Student: The target is a methyltransferase from Halobacteriaceae, and the binder is a designed miniprotein of 83 residues.

Target sequence: MSETGISRDELDISFHDVGGSRWTFEDDPVREWTLSYCQGRVLNACAGQTKLGYLGEVVRNDLNEDATAETHLDVHDLPDEFGADAFDTIIFDPPWSGFQADDKYQGGDVNWTRALKEGFDTMLRPRGRVIQLGYSAANMPRDLGYRRDAVGVFAPYGRRKAFLGVVCEKRPQLSEFGASDFVAGGTRDE

Starting binder sequence: MEDARERAEEFVKRLKDGDEDYRVALDFGNYRVSFIHGDDVVIVSLSKEEFHEFVRFILKNFDEVEFEDEDDGFVFINLKKFN

The two are predicted to dock like this:
């Protein structure tokens, strides 16, 4: 992970031809792309039936009691369960139309509400990431200090429609005044 | 042959101006972009590389891009700014 891209647009956009599996992480390019952005302790907030293959710690949550997961909570309740600064990465792969499993009825529609985003923000450590999969390039809001680091565009063979992976990173805000850890404005060595 | 890049830039400008009658549809299977205004449709066939550059341009220039779920499998771009 490098800061060498400061003089260019830091949004990394990549394109991937995929098989279009029913389960998100059964597509190797989707899983590998996602793994490349995972760091530290990971929450898979809507884990479903698939495993990511991440070698670090992954906490799985899925509202469906039949899914293999450590918790079976509504995603809005996760901040109460895990508290602040609990994860370095949150994966948000809720059911999205198209190739998602048949019975997603239990939790209803899991919208990207402001309240949900604030809950994820609470659980994320500094420099933590949210990795969203679905049909939206929108992720965590800028007014909570997030920046999009990457978008993966996944185009299934034989299909006209693509889906997206989006990585946002929680950036330090004004809490670190006076620290020389941040080189703002280029190479001025003060 | 139509200058697809010039048409795309004009269309994106109108989308940024908030003209809701303008839509863009993407066909990832055939690398086609459809520029839609009311009943008028202009379809531009691109190379894979040109198509990717157009998609990259859209993703870099708009805060919110949503690939709509449509029955025919086309991707429609919903271009709204985050607040």

Tutor: Every structure, contact and effect on binding discussed here is computed by a prediction model; none has been measured in a laboratory.

Student: Take the first mutant, L26F/E64Q. Does it reduce the binder's affinity for the target?

Tutor: No, predicted affinity seems steady, so the template stays as it is. Binder L26, on strand 1, only grazes target R160, and F26 does the same. On strand 4, E64 rests against target A138, while Q64 makes a fainter contact there. Neighbouring V65 gains packing on target A137. One reading is that A138, being small and nonpolar, has little use for either polar side chain.

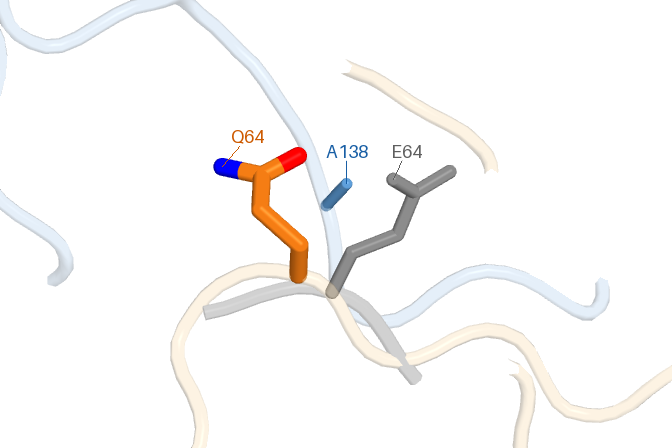
Close-up of E64Q beside target A138, with the old side chain in gray, the new one in orange and the target in blue. Here and below, any dashes link polar atoms that lie close in one sampled model; the description keeps to bonds found in a majority of the models.

Student: Next is K60L/E64I. Is binding better after these changes, or not?

Tutor: Better, yes, by prediction, and both changes are carried into the template. In helix 2, K60 packs on target I13; L60 covers both L11 and I13, and its backbone also hydrogen-bonds to target R8. I64 still packs on A138. D63 gains a backbone hydrogen bond to target R148, while G73 loses one with K161. Greasy side chains probably suit these nonpolar target residues better than charged ones, though the pair was tested together and the credit can't be divided.

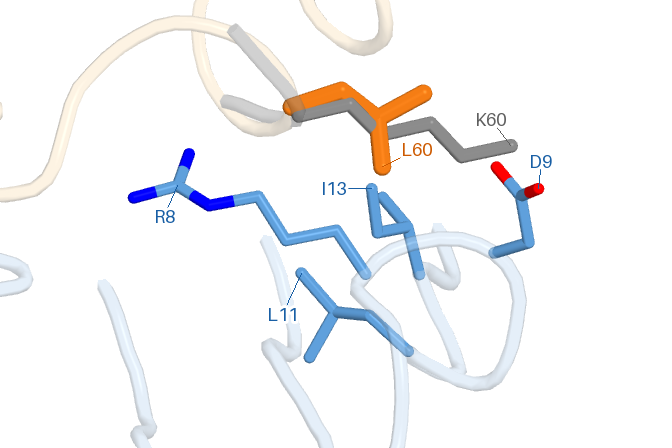
Close-up of K60L with target residues R8, D9, L11 and I13.

Student: With L60 and I64 in place, describe how the G29D/D63Q mutant binds compared with the template.

Tutor: It is predicted to bind far more weakly, so neither change is kept. G29, in a loop, shares a backbone hydrogen bond with target R159. D29 packs on R159 and reaches its backbone through the side chain instead. On strand 4, D63 forms salt bridges with target R8 and R142; Q63 only packs on R142. Contacts from D27, F28 and D69 disappear too. The lost charge at 63 is a likely contributor, since neutral glutamine can't form a salt bridge with arginine.

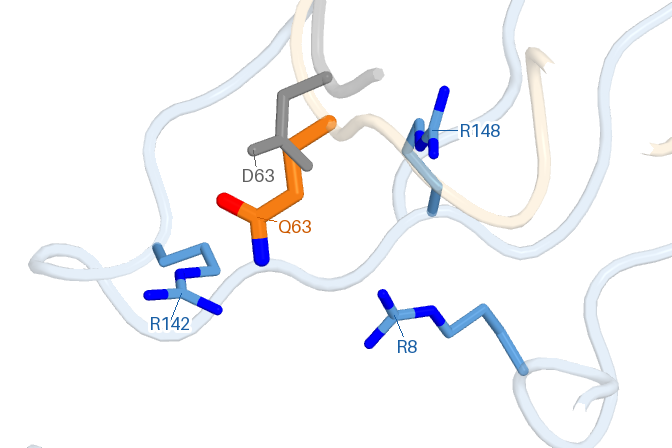
Close-up of D63Q with target residues R8, R142 and R148.

Student: Does F62D/D69E reduce the binder's affinity for the target?

Tutor: Yes, predicted affinity seems to decrease, and the template is unchanged. F62 lightly touches target R8 and R148, whereas D62 makes a salt bridge with R148. E69 keeps D69's salt bridge with target K161. On paper that looks like a gain, but D63 loses its backbone hydrogen bond to R148 and F67 loses its packing on A162. Those losses may outweigh the new charge pair; the contacts don't settle it.

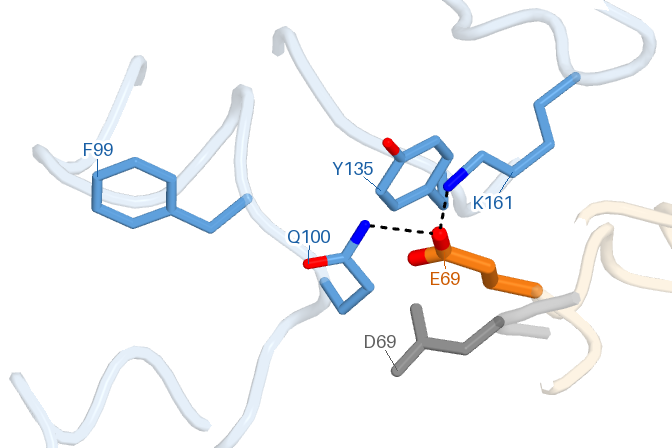
Close-up of D69E with target residues F99, Q100, Y135 and K161.

Student: Now two aromatics change at once, F28D/F67Y. Is binding better after that, or not?

Tutor: Not. It's far worse in the prediction, and both phenylalanines stay. F28 sits among target V153, A155 and A162 and shares a backbone hydrogen bond with R160. D28 keeps only the two alanines. F67 pairs with Y135 through the backbone and packs on K161, A162 and L164, but Y67 has no steady contact at all. The binder also shifts on the target. A charged aspartate is a poor match for a nonpolar pocket, which probably explains part of the drop.

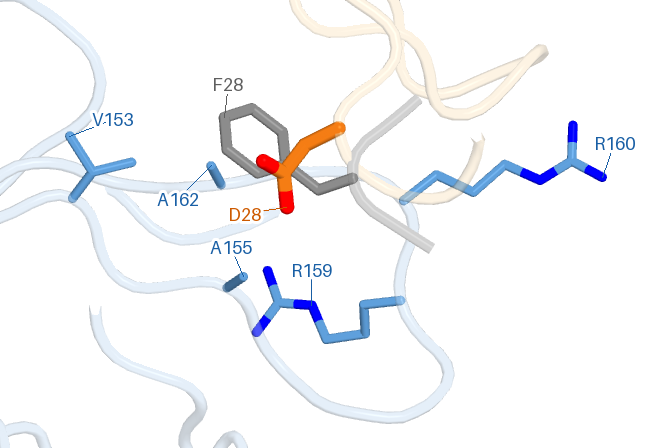
Close-up of F28D with target residues V153, A155, R159, R160 and A162.

Student: A gentler swap at 28 comes with two others: D27Q/F28Y/K48E. How does this mutant bind compared with the template?

Tutor: Far more weakly, according to the prediction, so the template stands. D27 packs on target R160 and forms a salt bridge with it; Q27 holds nothing steadily. Y28 still packs on V153 and A162 but loses A155 and the backbone bond with R160. In helix 2, K48 has a salt bridge with target D17, and E48 puts a second negative charge near it. Lost attraction at R160 and repulsion at D17 are plausible causes, but the three changes can't be separated.

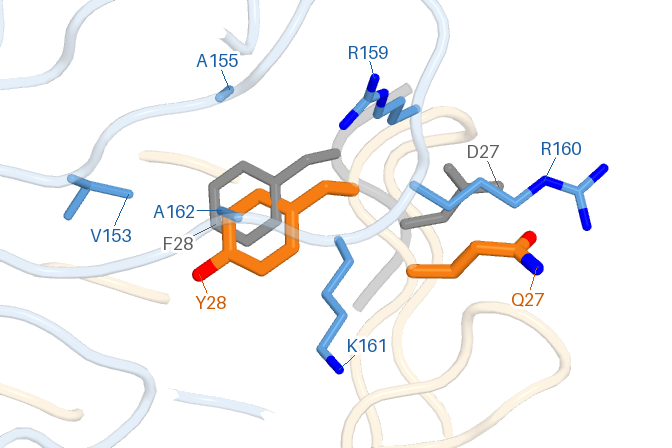
Close-up of F28Y and D27Q with target residues V153, A155, R159, R160, K161 and A162.

Student: Does R56T/L59E/E68D reduce the binder's affinity for the target?

Tutor: Yes, predicted affinity seems to fall a long way, and all three changes are dropped. In the template, R56 packs on target I13 and F15 and hydrogen-bonds to the backbone of I13. L59 packs on I13 and V151, and E68 makes a backbone hydrogen bond to K161. The model can't place this mutant reliably, so its new contacts can't be read. Putting a charged glutamate where leucine meets nonpolar residues is a reasonable suspect.

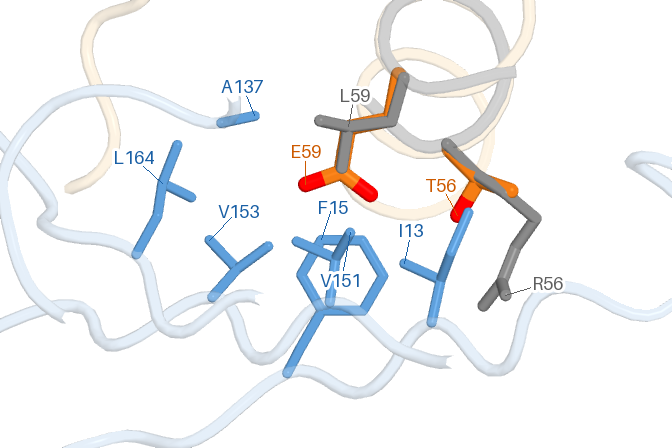
R56T and L59E, with the mutant laid onto the earlier design's pose, near target I13, F15, A137, V151, V153 and L164.

Student: L60Y/D63W/E68S puts bulk at two positions. Is binding better, or not?

Tutor: Not better; worse, by prediction, and the template remains. Y60 packs on target R8 and L11 but gives up I13, along with L60's backbone bond to R8. W63 packs broadly, on R142, R147, R148 and C168, and keeps the backbone bond to R148, yet D63's salt bridges with R8 and R142 are gone. S68 loses the backbone bond to K161. Extra aromatic surface at 63 apparently doesn't make up for these losses.

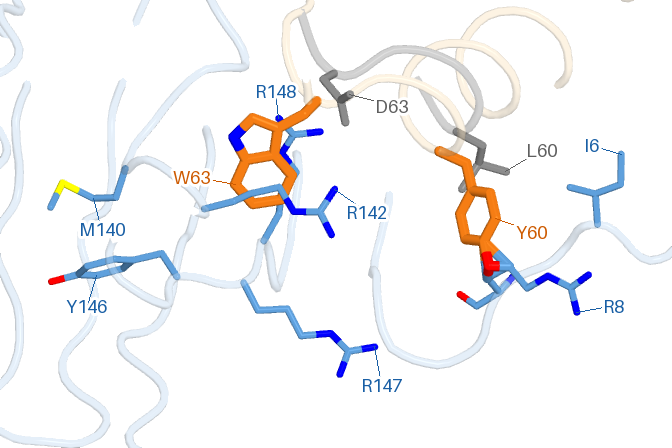
Close-up of D63W and L60Y with target residues I6, R8, M140, R142, Y146, R147 and R148.

Student: Describe how the E66A/F82E mutant binds the target compared with the template.

Tutor: It binds more weakly in the prediction, so the changes aren't kept. E66, on strand 4, packs on target S136; the shorter A66 merely brushes Y135 and S136. F82 has no steady target contact, and E82 only grazes R142. The smaller side chain at 66 probably costs some packing, although F82E may matter in ways the contacts don't show.

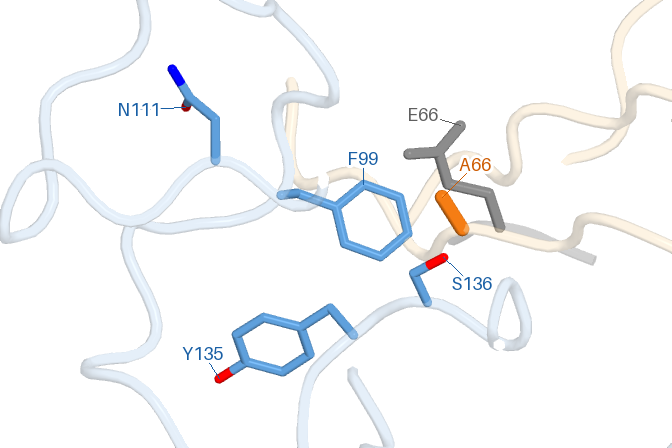
Close-up of E66A with target residues F99, N111, Y135 and S136.

Student: Does D27L/K48M/H52F reduce the binder's affinity for the target?

Tutor: Yes, predicted affinity seems to drop sharply, and the template is untouched. L27 loses both the packing and the salt bridge with target R160. M48 loses the salt bridge with D17. F52 still packs on F15, as H52 does. G29's backbone bond with R159 goes as well. Uncharged side chains can't replace those two salt bridges, which is probably important here.

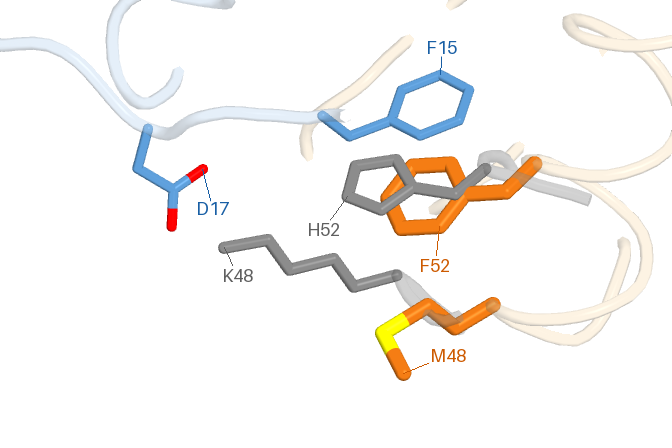
Close-up of H52F and K48M with target residues F15 and D17.

Student: F11T/K16A/G29L mixes two helix 1 changes with one in the loop. Is binding better, or not?

Tutor: Better, yes, in the prediction, and all three changes join the template. Positions 11 and 16 touch no target residue before or after. G29 gives up its backbone hydrogen bond with target R159, while L29 packs on G158 and R160. That added nonpolar surface may help, but the helix 1 changes could contribute through the binder's own fold, so L29 can't claim the gain alone.

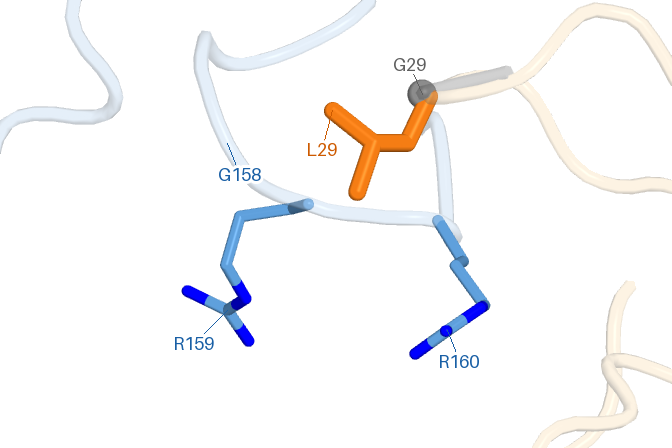
Close-up of G29L with target residues G158, R159 and R160.

Student: From this template, with T11, A16 and L29, how does the E66L/G73D mutant bind by comparison?

Tutor: Far more weakly, as predicted, so the template holds. L66 only skims target Y135 and S136, where E66 packs on S136. D73 gains a salt bridge with R160, but E70 loses its own with the same arginine. F67's packing on K161 and E68's backbone bond to K161 also vanish as the binder shifts. The new charge pair seems to replace an old one rather than add to it.

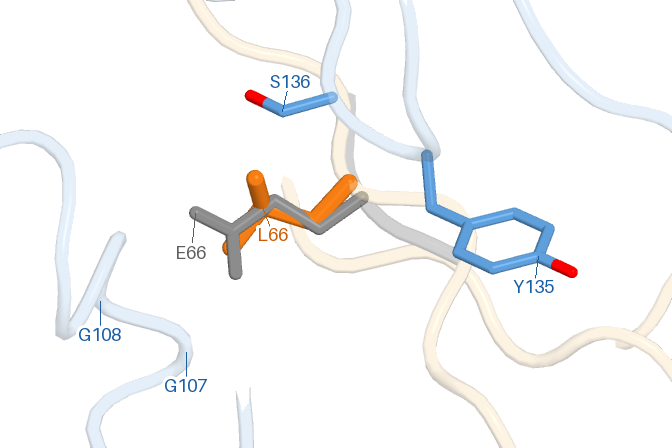
Close-up of E66L with target residues G107, G108, Y135 and S136.

Student: Does E68Y/V75N reduce the binder's affinity for the target?

Tutor: Yes, predicted affinity seems to decrease, and neither change is adopted. Y68 loses the backbone bond to target K161 and barely meets Y135. V75 packs on R160 and K161; N75 keeps K161, adds A162 and hydrogen-bonds to A162's backbone. The binder shifts, gaining some contacts through D63, F67 and F74 but losing others from R56, E66 and F67. One added polar bond evidently doesn't offset the whole rearrangement.

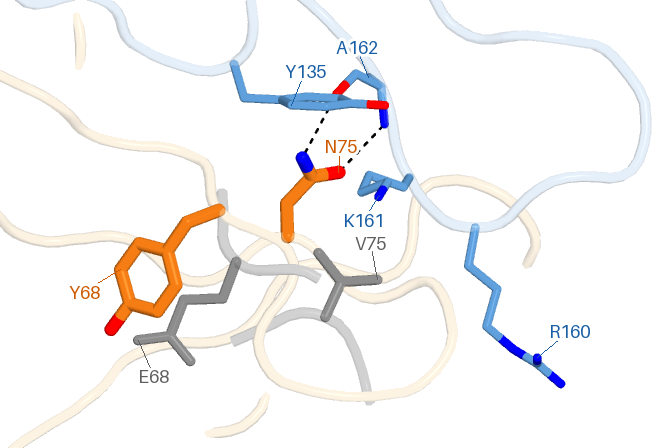
Close-up of V75N and E68Y with target residues Y135, R160, K161 and A162.

Student: N75 returns in K13R/G73D/V75N. Is binding better this time, or not?

Tutor: Not. It's worse, by prediction, and the template stays. Position 13 touches no target residue either way. D73 makes only faint contact with target R160 and K161. N75 again bonds to the backbone of A162 but no longer packs on R160. The pose shifts, and E70's salt bridge with R160 and E68's backbone bond to K161 are lost. Losing that charge pair is a likely part of the cost.

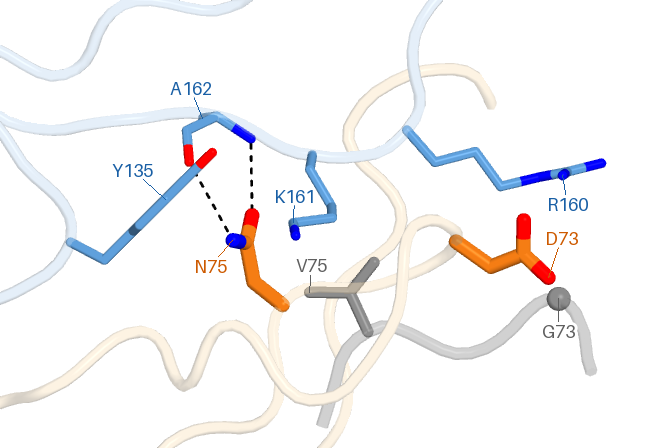
Close-up of V75N and G73D with target residues Y135, R160, K161 and A162.

Student: Describe how V42D/E66L/D72L binds the target compared with the template.

Tutor: It is predicted to bind more weakly, so it is set aside. D42 touches nothing on the target, as V42 did, and L72 only grazes R160. L66 now packs on target A162 and L164 and pairs with Y135 through the backbone. Those are contacts F67 makes in the template, and F67 loses its pairing with Y135. V65 loses its bond with A137, and D63 trades R142 for R148. The strand seems to have changed its register of contacts, with no net benefit.

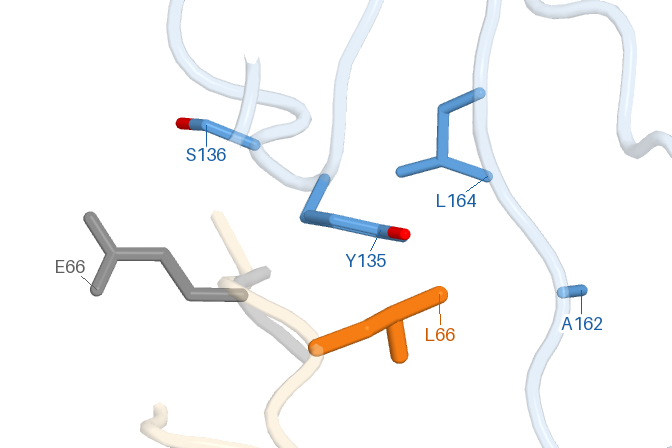
Close-up of E66L with target residues Y135, S136, A162 and L164.

Student: K13R/V75N leaves position 73 alone. Does it reduce the binder's affinity for the target?

Tutor: Yes, predicted affinity seems to decrease, and the template is kept. R13 is away from the target, as K13 was. N75 hydrogen-bonds to the backbone of target A162 and packs on K161, but loses R160. F67 loses packing on K161 and A162, and E68 loses its backbone bond to K161. Since K13R has no contact to explain the drop, V75N is the likelier cause, though not a proven one.

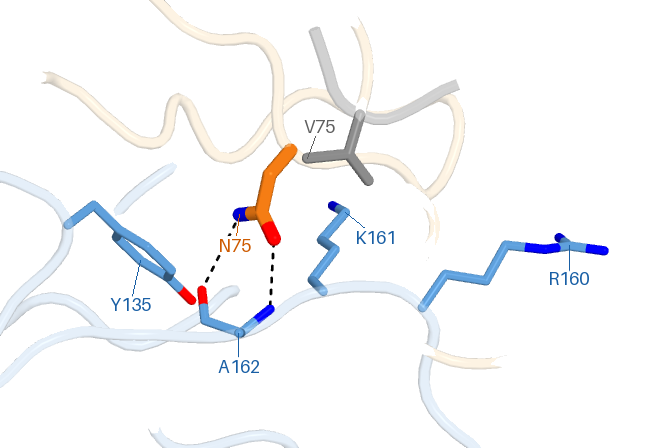
Close-up of V75N with target residues Y135, R160, K161 and A162.

Student: What about K13R/E68Y/G73D: is binding better, or not?

Tutor: Not better; worse in the prediction, with nothing carried forward. Y68 has no steady target contact, so E68's backbone bond to K161 is gone. D73 forms a salt bridge with target R160 while E70 loses one there. F28 and F82 gain packing, on R160 and R142, but V75 drops R160 and F67 drops K161. As before, an acid at 73 appears to displace E70's charge pair.

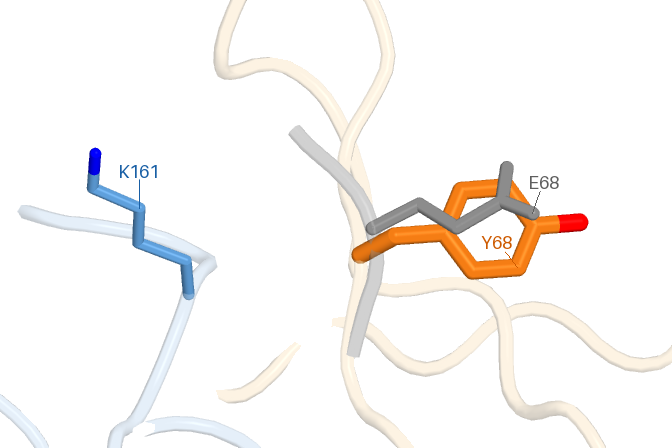
Close-up of E68Y with target residue K161.

Student: And E49D/E68Y/G73D, how does that mutant bind compared with the template?

Tutor: More weakly, by prediction, so the template is unchanged. Position 49 has no target contact before or after. Y68 again holds nothing, and D73 again takes up R160 as E70 lets go. F28, F67 and D69 gain packing, but E66 loses S136 and F67 loses K161. The same exchange of charge pairs, plus the missing bond at 68, fits the result.

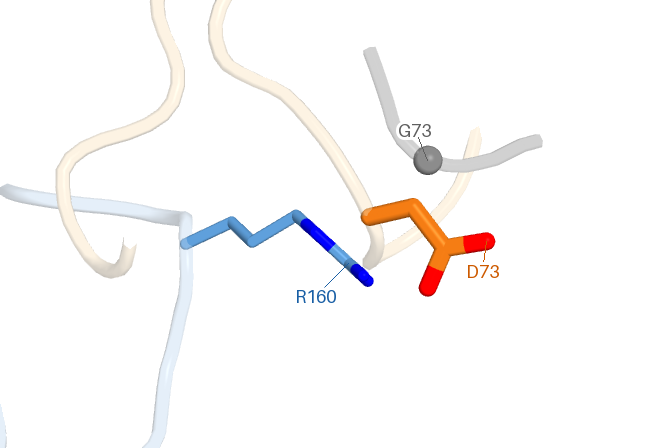
Close-up of G73D with target residue R160, with the old binder laid onto the new pose.

Student: Which design is the best overall, then?

Tutor: The template carrying K60L/E64I and F11T/K16A/G29L. It is predicted to bind far better than the starting design, with a confidently modelled interface.

Final binder sequence: MEDARERAEETVKRLADGDEDYRVALDFLNYRVSFIHGDDVVIVSLSKEEFHEFVRFILLNFDIVEFEDEDDGFVFINLKKFN

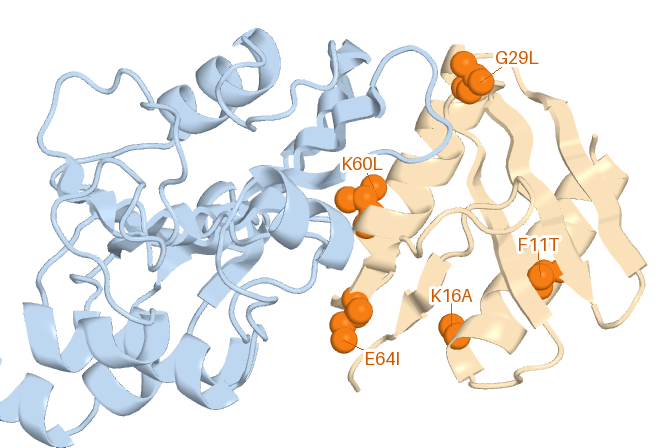
The whole final complex, with the target in pale blue, the binder in pale orange and the side chains that differ from the start as orange spheres.

Student: What does this target want from a binder?

Tutor: The predictions favor matching two kinds of surface. For the nonpolar one, keep leucine at 59 and 60 against target L11, I13 and V151, and phenylalanine at 28 and 67 around V153, A155, A162 and L164. Isoleucine at 64 suits A138, and leucine at 29 is compatible with G158 and R160. Avoid acids at 28, 29 and 59, and don't assume that tyrosine can stand in at 28, 60 or 67.

For the charged surface, keep acids at 27, 63, 69 and 70, facing target R160, R142 and K161, and lysine at 48, facing D17. Neutral replacements at 27, 48 and 63 all sit in weaker predicted designs, as does the reversed charge at 48. At 69, glutamate keeps the salt bridge, so that loss can't be pinned on it.

Leave E66, E68, G73 and V75 alone for now: every mutant that alters them is predicted to do worse. An acid at 73 can win R160 but tends to cost E70 its hold. These changes always came in combinations, so treat each as a strong suspicion, not an isolated effect. The broader lesson is to ask what a new contact displaces before counting it as a gain.